A methionine juts from a helix of bacterial carbon monoxide dehydrogenase, the target here, at one end of a hydrophobic patch bordered by a strand edge and several charged side chains. A 93-residue minibinder is modelled against this site. Every structure and outcome below comes from computational prediction, and none from measurement.

Target sequence: MIFEGTIDVGASPLRVWDFLMDIEKFASCLPGLEQVTQVDERTFNGVISAAVGPISGKFTFRSTMVESAPPAEMVVQTEGTDSVTNSAVSVTMKVALTGKIASRTELGYHAEVGIRGRLAILGDMVLRATAVLVLEEFARRLRAQLEE

Starting binder: SLNDDDLLFSYEFYNPDDGRRTRFRVYPDPDDDDPNEFIVINEFTNISRDEARRKLRLIRDAVDESDDGYIMKFYIRDDGDGRYTVVIRVRTR

At the start, binder V63, S66, V90 and T92 surround that methionine, M125, while the binder's first strand pairs with the target's backbone at A51 and G53. Each mutant is made from the running best and compared with it.

## Mutant 1

What does F13E do in the binder's first strand?

Result: Predicted affinity decreases sharply. F13 rests against target P31 and E137, whereas the mutant cannot be placed reliably. Glutamate probably fails by removing a hydrophobic ring and bringing negative charge near E137.

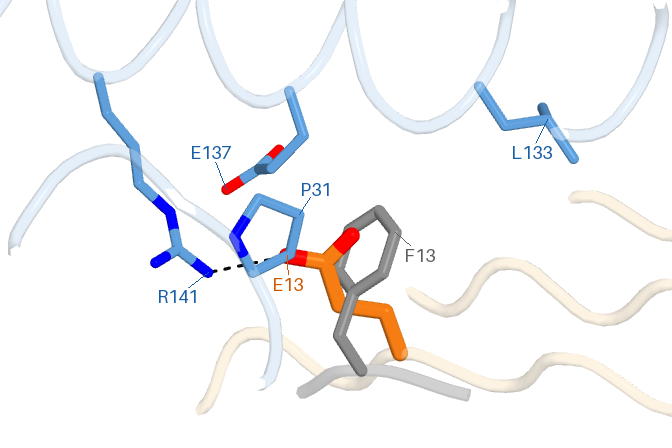
F13E beside target P31, L133, E137 and R141, with the old side chain gray, the new one orange and target residues blue. Here and below, any dashes link polar atoms that lie close in one sampled model; the discussion ignores those that don't recur across predictions.

## Mutant 2

How does the binder fare with V26E in its second strand and R54K in its helix?

Result: The pair is computed to be highly unfavorable, and no dependable binding mode emerges. Binder V26 touches target V126, while R54 only grazes target E136. Burying a charge at position 26 seems the likelier problem, though neither mutation is tested alone.

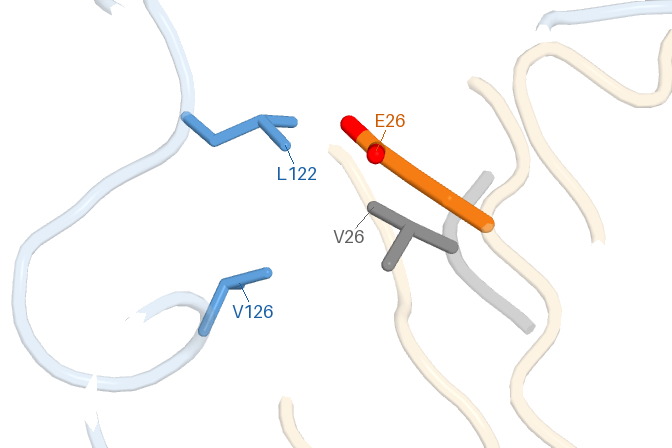
V26E near target L122 and V126, with the mutant superimposed on the earlier design's pose.

## Mutant 3

What if the first strand takes a larger ring, F13W?

Result: Predicted affinity increases greatly. Tryptophan keeps the contacts with target P31 and E137 and also reaches L133 and V134, suggesting that it fills this hydrophobic patch more completely. Nearby, binder Y11 gains packing and E12 a hydrogen bond to target S49, although binder D18 loses its salt bridge to target R140. F13W is carried forward.

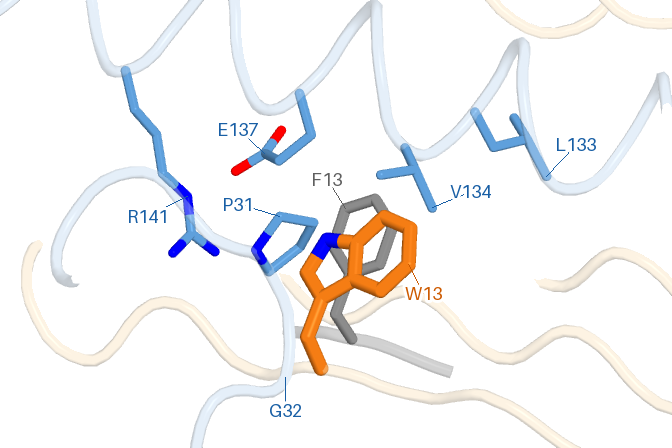
F13W among target P31, G32, L133, V134, E137 and R141.

## Mutant 4

What comes of N15Y, further along the same strand?

Result: This is a much poorer predicted binder. N15 hardly reaches target R140; tyrosine lies against target E137 and hydrogen-bonds to it. However, binder L8 loses its contacts with target G53 and L122, and Y11 leaves target A50. The bulky ring may shift the strand, at a cost that new contacts elsewhere do not repay.

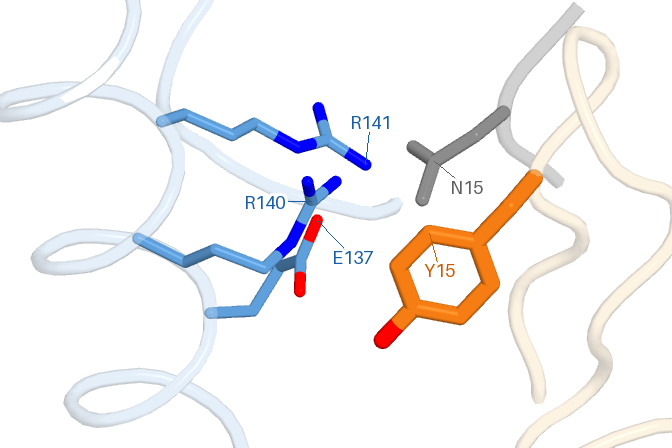
N15Y with target E137, R140 and R141.

## Mutant 5

How do K55Y and L58K affect the binder's helix?

Result: Together they are predicted to be strongly deleterious. The salt bridge to target E136 passes from K55 to K58, Y55 finds no lasting partner, and the packing of L58 against target V132 and E136 disappears. A relocated salt bridge apparently cannot make up for that nonpolar contact.

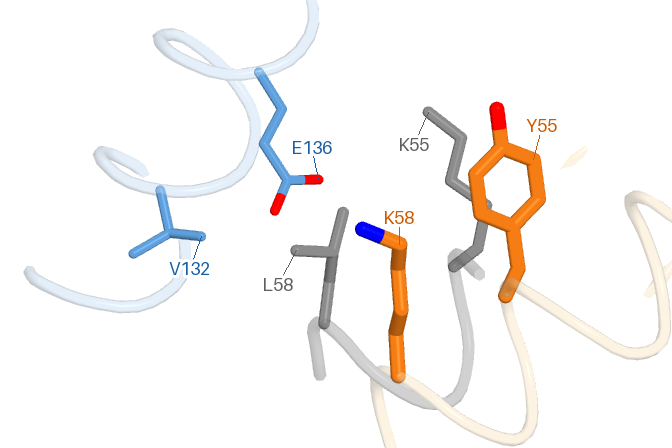
L58K and K55Y opposite target V132 and E136.

## Mutant 6

What happens with L7I in the binder's opening loop and S10E in its first strand?

Result: Predicted affinity decreases. Position 7 still skims target G53 and P54, and position 10 keeps its backbone hydrogen bond to target A51, so these contacts do not explain the drop. Neighboring L8, Y11 and E12 each lose a contact, hinting at a less well seated strand.

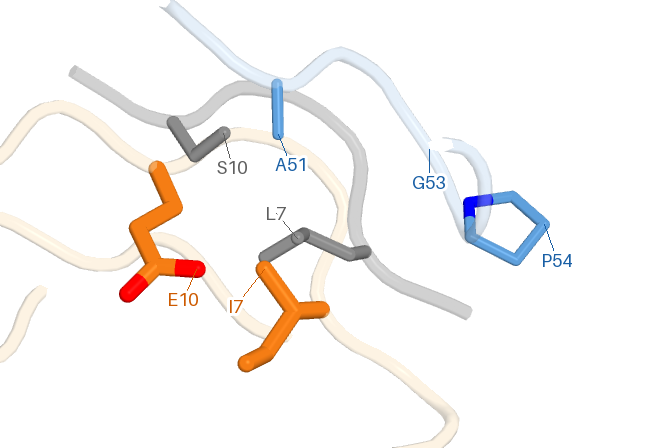
S10E and L7I alongside target A51, G53 and P54.

## Mutant 7

What does an acid, N15D, do in the first strand?

Result: The mutation is predicted to be neutral and is not kept. Where asparagine makes little contact, aspartate forms a salt bridge with target R140, as does binder D18. D15 also sits near target E137, so attraction and repulsion may cancel.

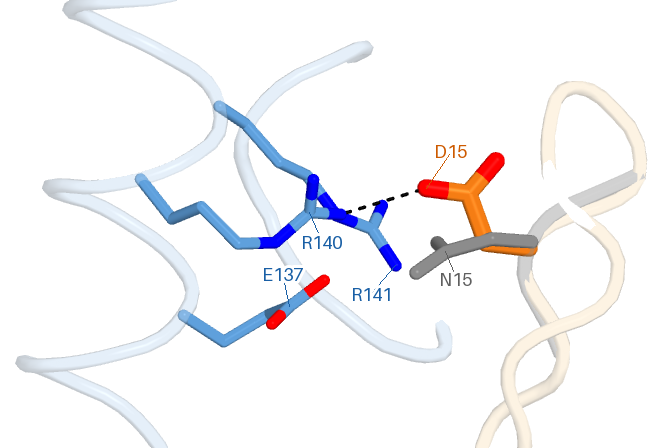
N15D near target E137, R140 and R141.

## Mutant 8

Does shortening a loop side chain with L7V matter?

Result: Predicted affinity is essentially unchanged, and L7 stays. Both side chains merely brush target G53 and P54, so there is probably little packing to lose.

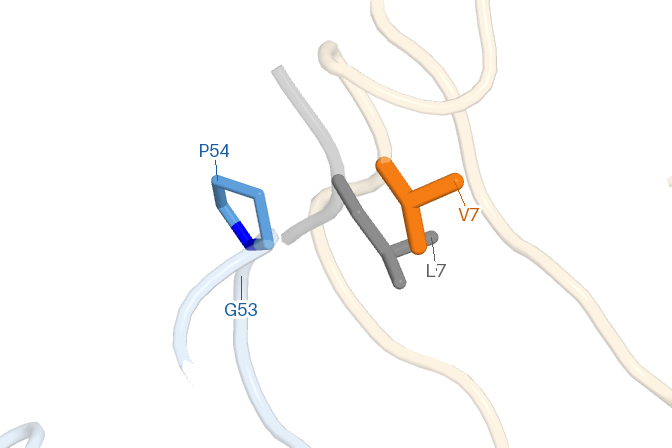
L7V beside target G53 and P54.

## Mutant 9

What is the effect of V40M in the binder's third strand?

Result: It is computed to be favorable and joins the running best. Valine scarcely reaches target V126, but methionine settles against both V126 and A129. Its longer, flexible chain plausibly spans a gap to the target helix, even as binder F24 gives up contact with those same residues.

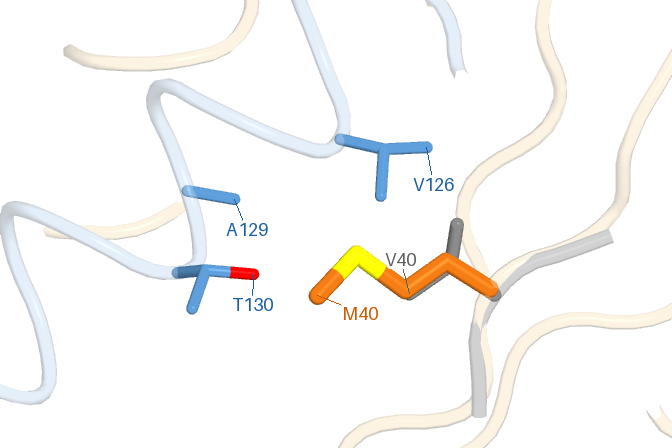
V40M facing target V126, A129 and T130.

## Mutant 10

What follows from Y11Q in the first strand with V26F in the second?

Result: Predicted affinity decreases steeply. Y11 hydrogen-bonds to the backbone of target P31 and lies against S49, A50 and V134; glutamine makes only glancing contact. F26 still meets target V126, but binder F9 loses target L119 and L122. Loss of the tyrosine, crowding by the new ring or both could be responsible.

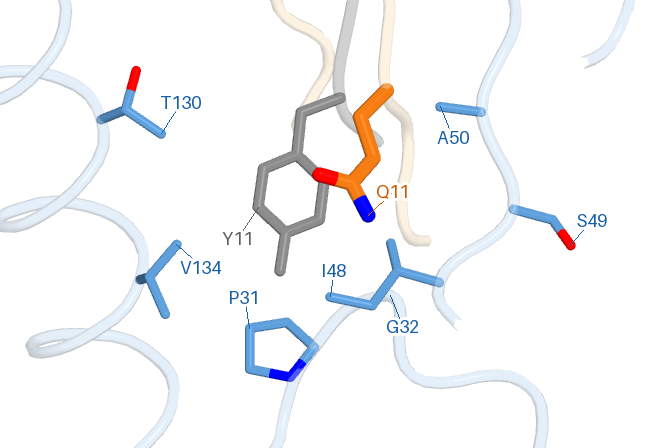
Y11Q amid target P31, G32, I48, S49, A50, T130 and V134.

## Mutant 11

How does the first strand respond to F9D and W13I?

Result: The combination is computed to be very unfavorable. F9 nestles among target A50, L119 and L122, while aspartate lies against L122 and V126, nonpolar company for a charge. I13 loses the tryptophan's reach to target L133 and V134. Hydrogen bonds to target A51 and P31 also vanish, suggesting that the rings help hold the strand in place.

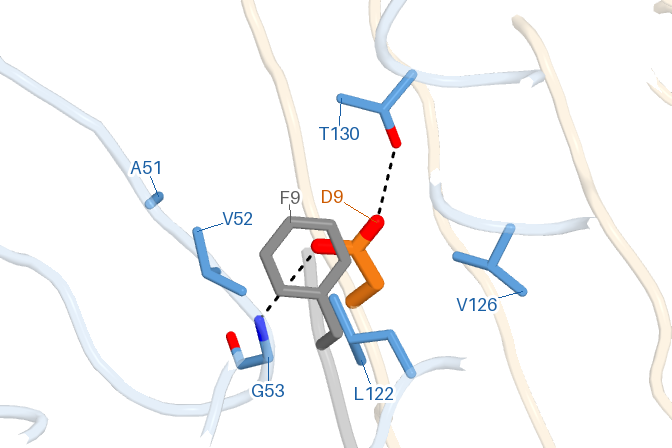
F9D near target A51, V52, G53, L122, V126 and T130, with the old binder superimposed on the new pose.

## Mutant 12

What about F24I and F38L, in the binder's second and third strands?

Result: This is a better predicted binder, and both mutations are carried forward. I24 retains target T130 and L133, and L38 keeps target L122 while releasing I121. Binder V26 switches from target V126 to L122. The contacts offer no clear explanation, though smaller side chains may fit more comfortably against the target's helices.

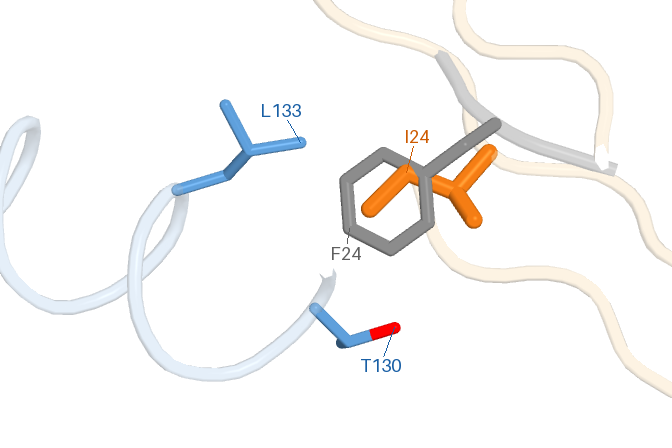
F24I against target T130 and L133.

## Mutant 13

What happens when D5V, in the opening loop, accompanies W13I?

Result: The pair is predicted to be deleterious. D5 only grazes target P54, and valine makes no consistent contact. Isoleucine again holds target P31 and E137 but misses L133 and V134, which is the more plausible cause.

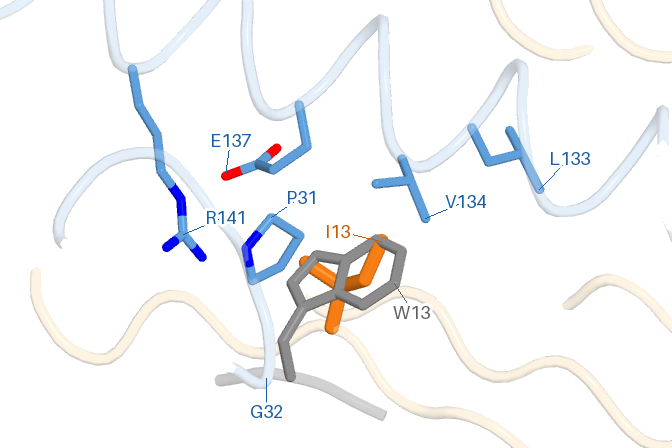
W13I among target P31, G32, L133, V134, E137 and R141.

## Mutant 14

What does reversing a loop charge with D4K do?

Result: It is computed to be neutral and is set aside. Either residue sits at the fringe of target P54, presumably too peripheral for its charge to count.

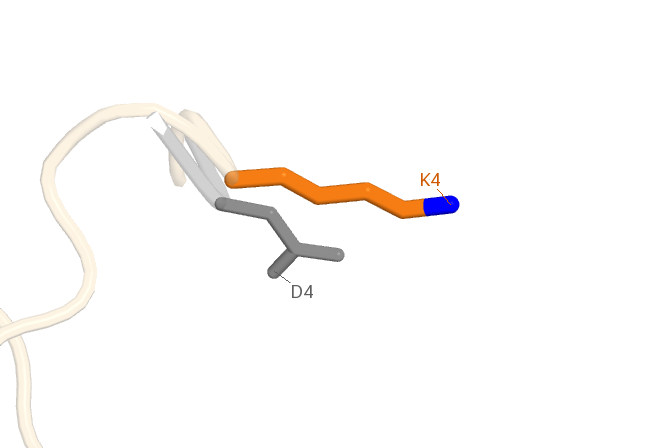
D4K, with no target residue close enough to be drawn.

## Mutant 15

How does a shorter acid, E65D, fare in the binder's helix?

Result: Predicted affinity stays about level. E65 leans on target R128 and forms a salt bridge with it, whereas aspartate has no steady partner. The bridge seems to contribute little, perhaps because water competes for both charges.

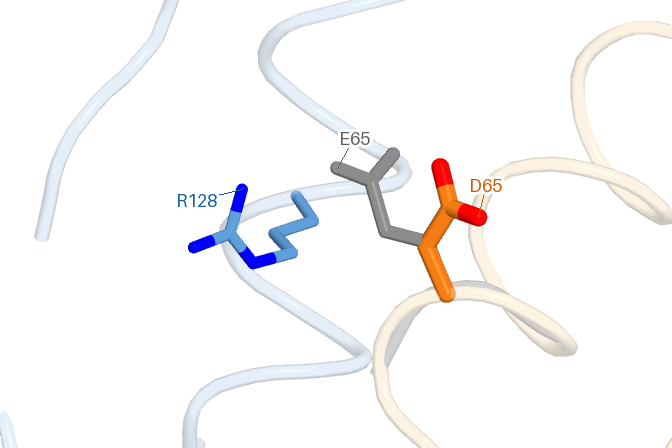
E65D near target R128.

## Mutant 16

And what if that position turns positive, with E65K?

Result: This too is predicted to be neutral, so E65 remains. Lysine loses the salt bridge and just brushes target D124 and R128, while binder Y70 picks up target M125. Charge at position 65 appears unimportant.

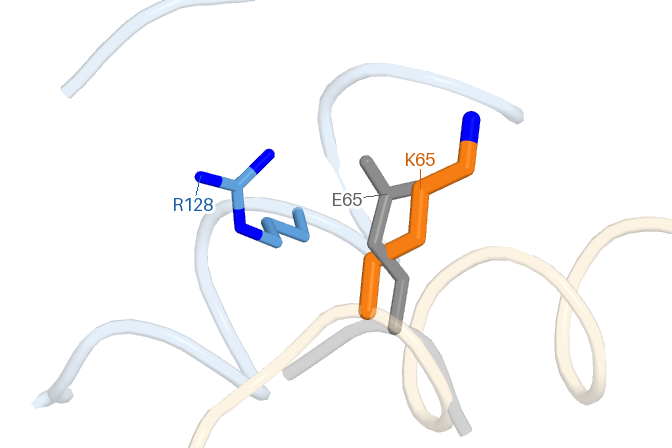
E65K near target R128.

## Mutant 17

What do E12Y in the first strand and K55L in the helix do together?

Result: They give a far poorer predicted binder, whose placement is uncertain. In the running best, E12 hydrogen-bonds to target S49 through the backbone and K55 forms a salt bridge with target E136. Disturbing either could matter, and the two effects cannot be separated.

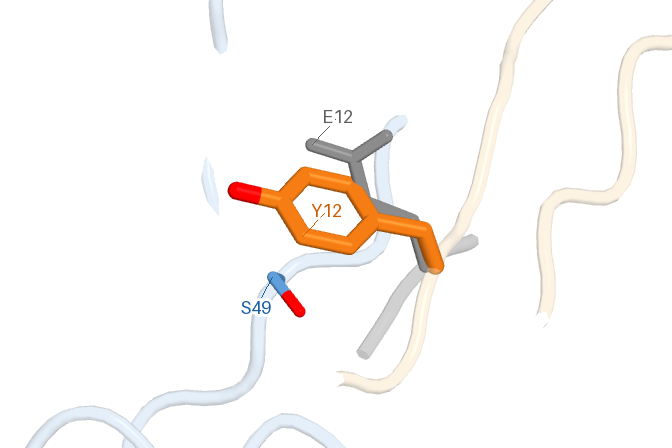
E12Y beside target S49, with the mutant overlaid on the earlier design's pose.

## Mutant 18

What comes of a polar side chain, M40Q, in the third strand?

Result: Predicted affinity hardly moves, and M40 is retained. Glutamine keeps target V126 and trades packing against A129 for a hydrogen bond to T130. Since both longer residues compare well with valine, reach may matter more here than hydrophobicity.

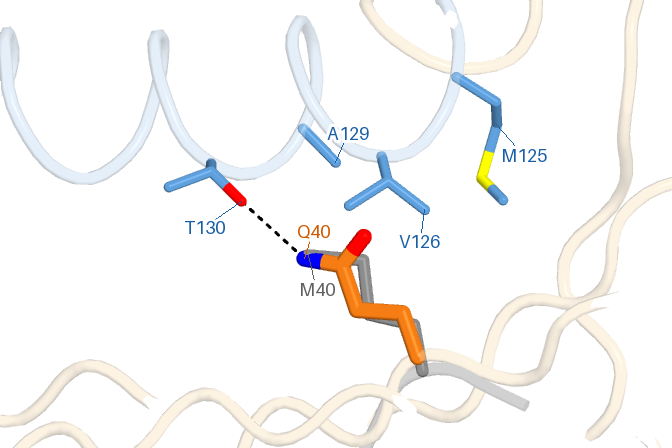
M40Q with target M125, V126, A129 and T130.

## The overall best

Mutant 12, carrying F13W, F24I, F38L and V40M, ranks best. It is a far better predicted binder than the start, and its interface is modelled with confidence.

Final binder: SLNDDDLLFSYEWYNPDDGRRTRIRVYPDPDDDDPNELIMINEFTNISRDEARRKLRLIRDAVDESDDGYIMKFYIRDDGDGRYTVVIRVRTR

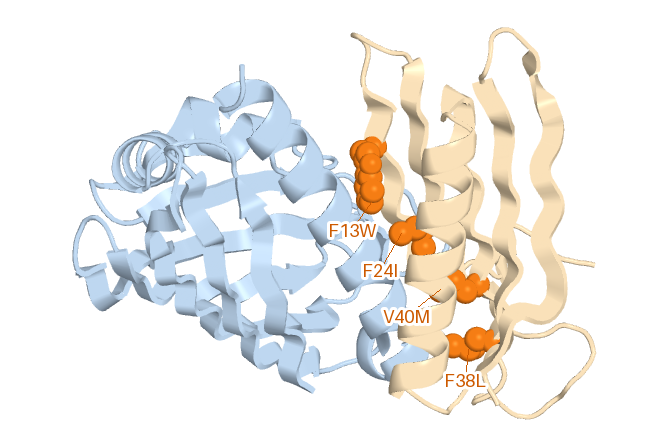
The whole final complex, with the target pale blue, the binder pale orange and side chains that differ from the start as orange spheres.

## What does this target want from a binder?

The predictions favor a first strand that pairs with the target backbone at S49, A51 and G53 and presents aromatic side chains. Tryptophan at binder position 13, spanning target P31, L133, V134 and E137, has the clearest support. F9 and Y11 also appear important, though each is changed only alongside another mutation.

Across the binder's sheet, they favor a long side chain at 40 and moderately sized aliphatic ones at 24, 26 and 38, facing the target from L122 to L133. The best design also keeps K55 and L58 against target E136, along with the untested cluster around target M125.

Binder positions 4, 7 and 65 tolerate the single mutations tried. The predictions argue against acids at the hydrophobic positions 9, 13 and 26, a bulky ring at 15, and changes that loosen the pairing of the first strand.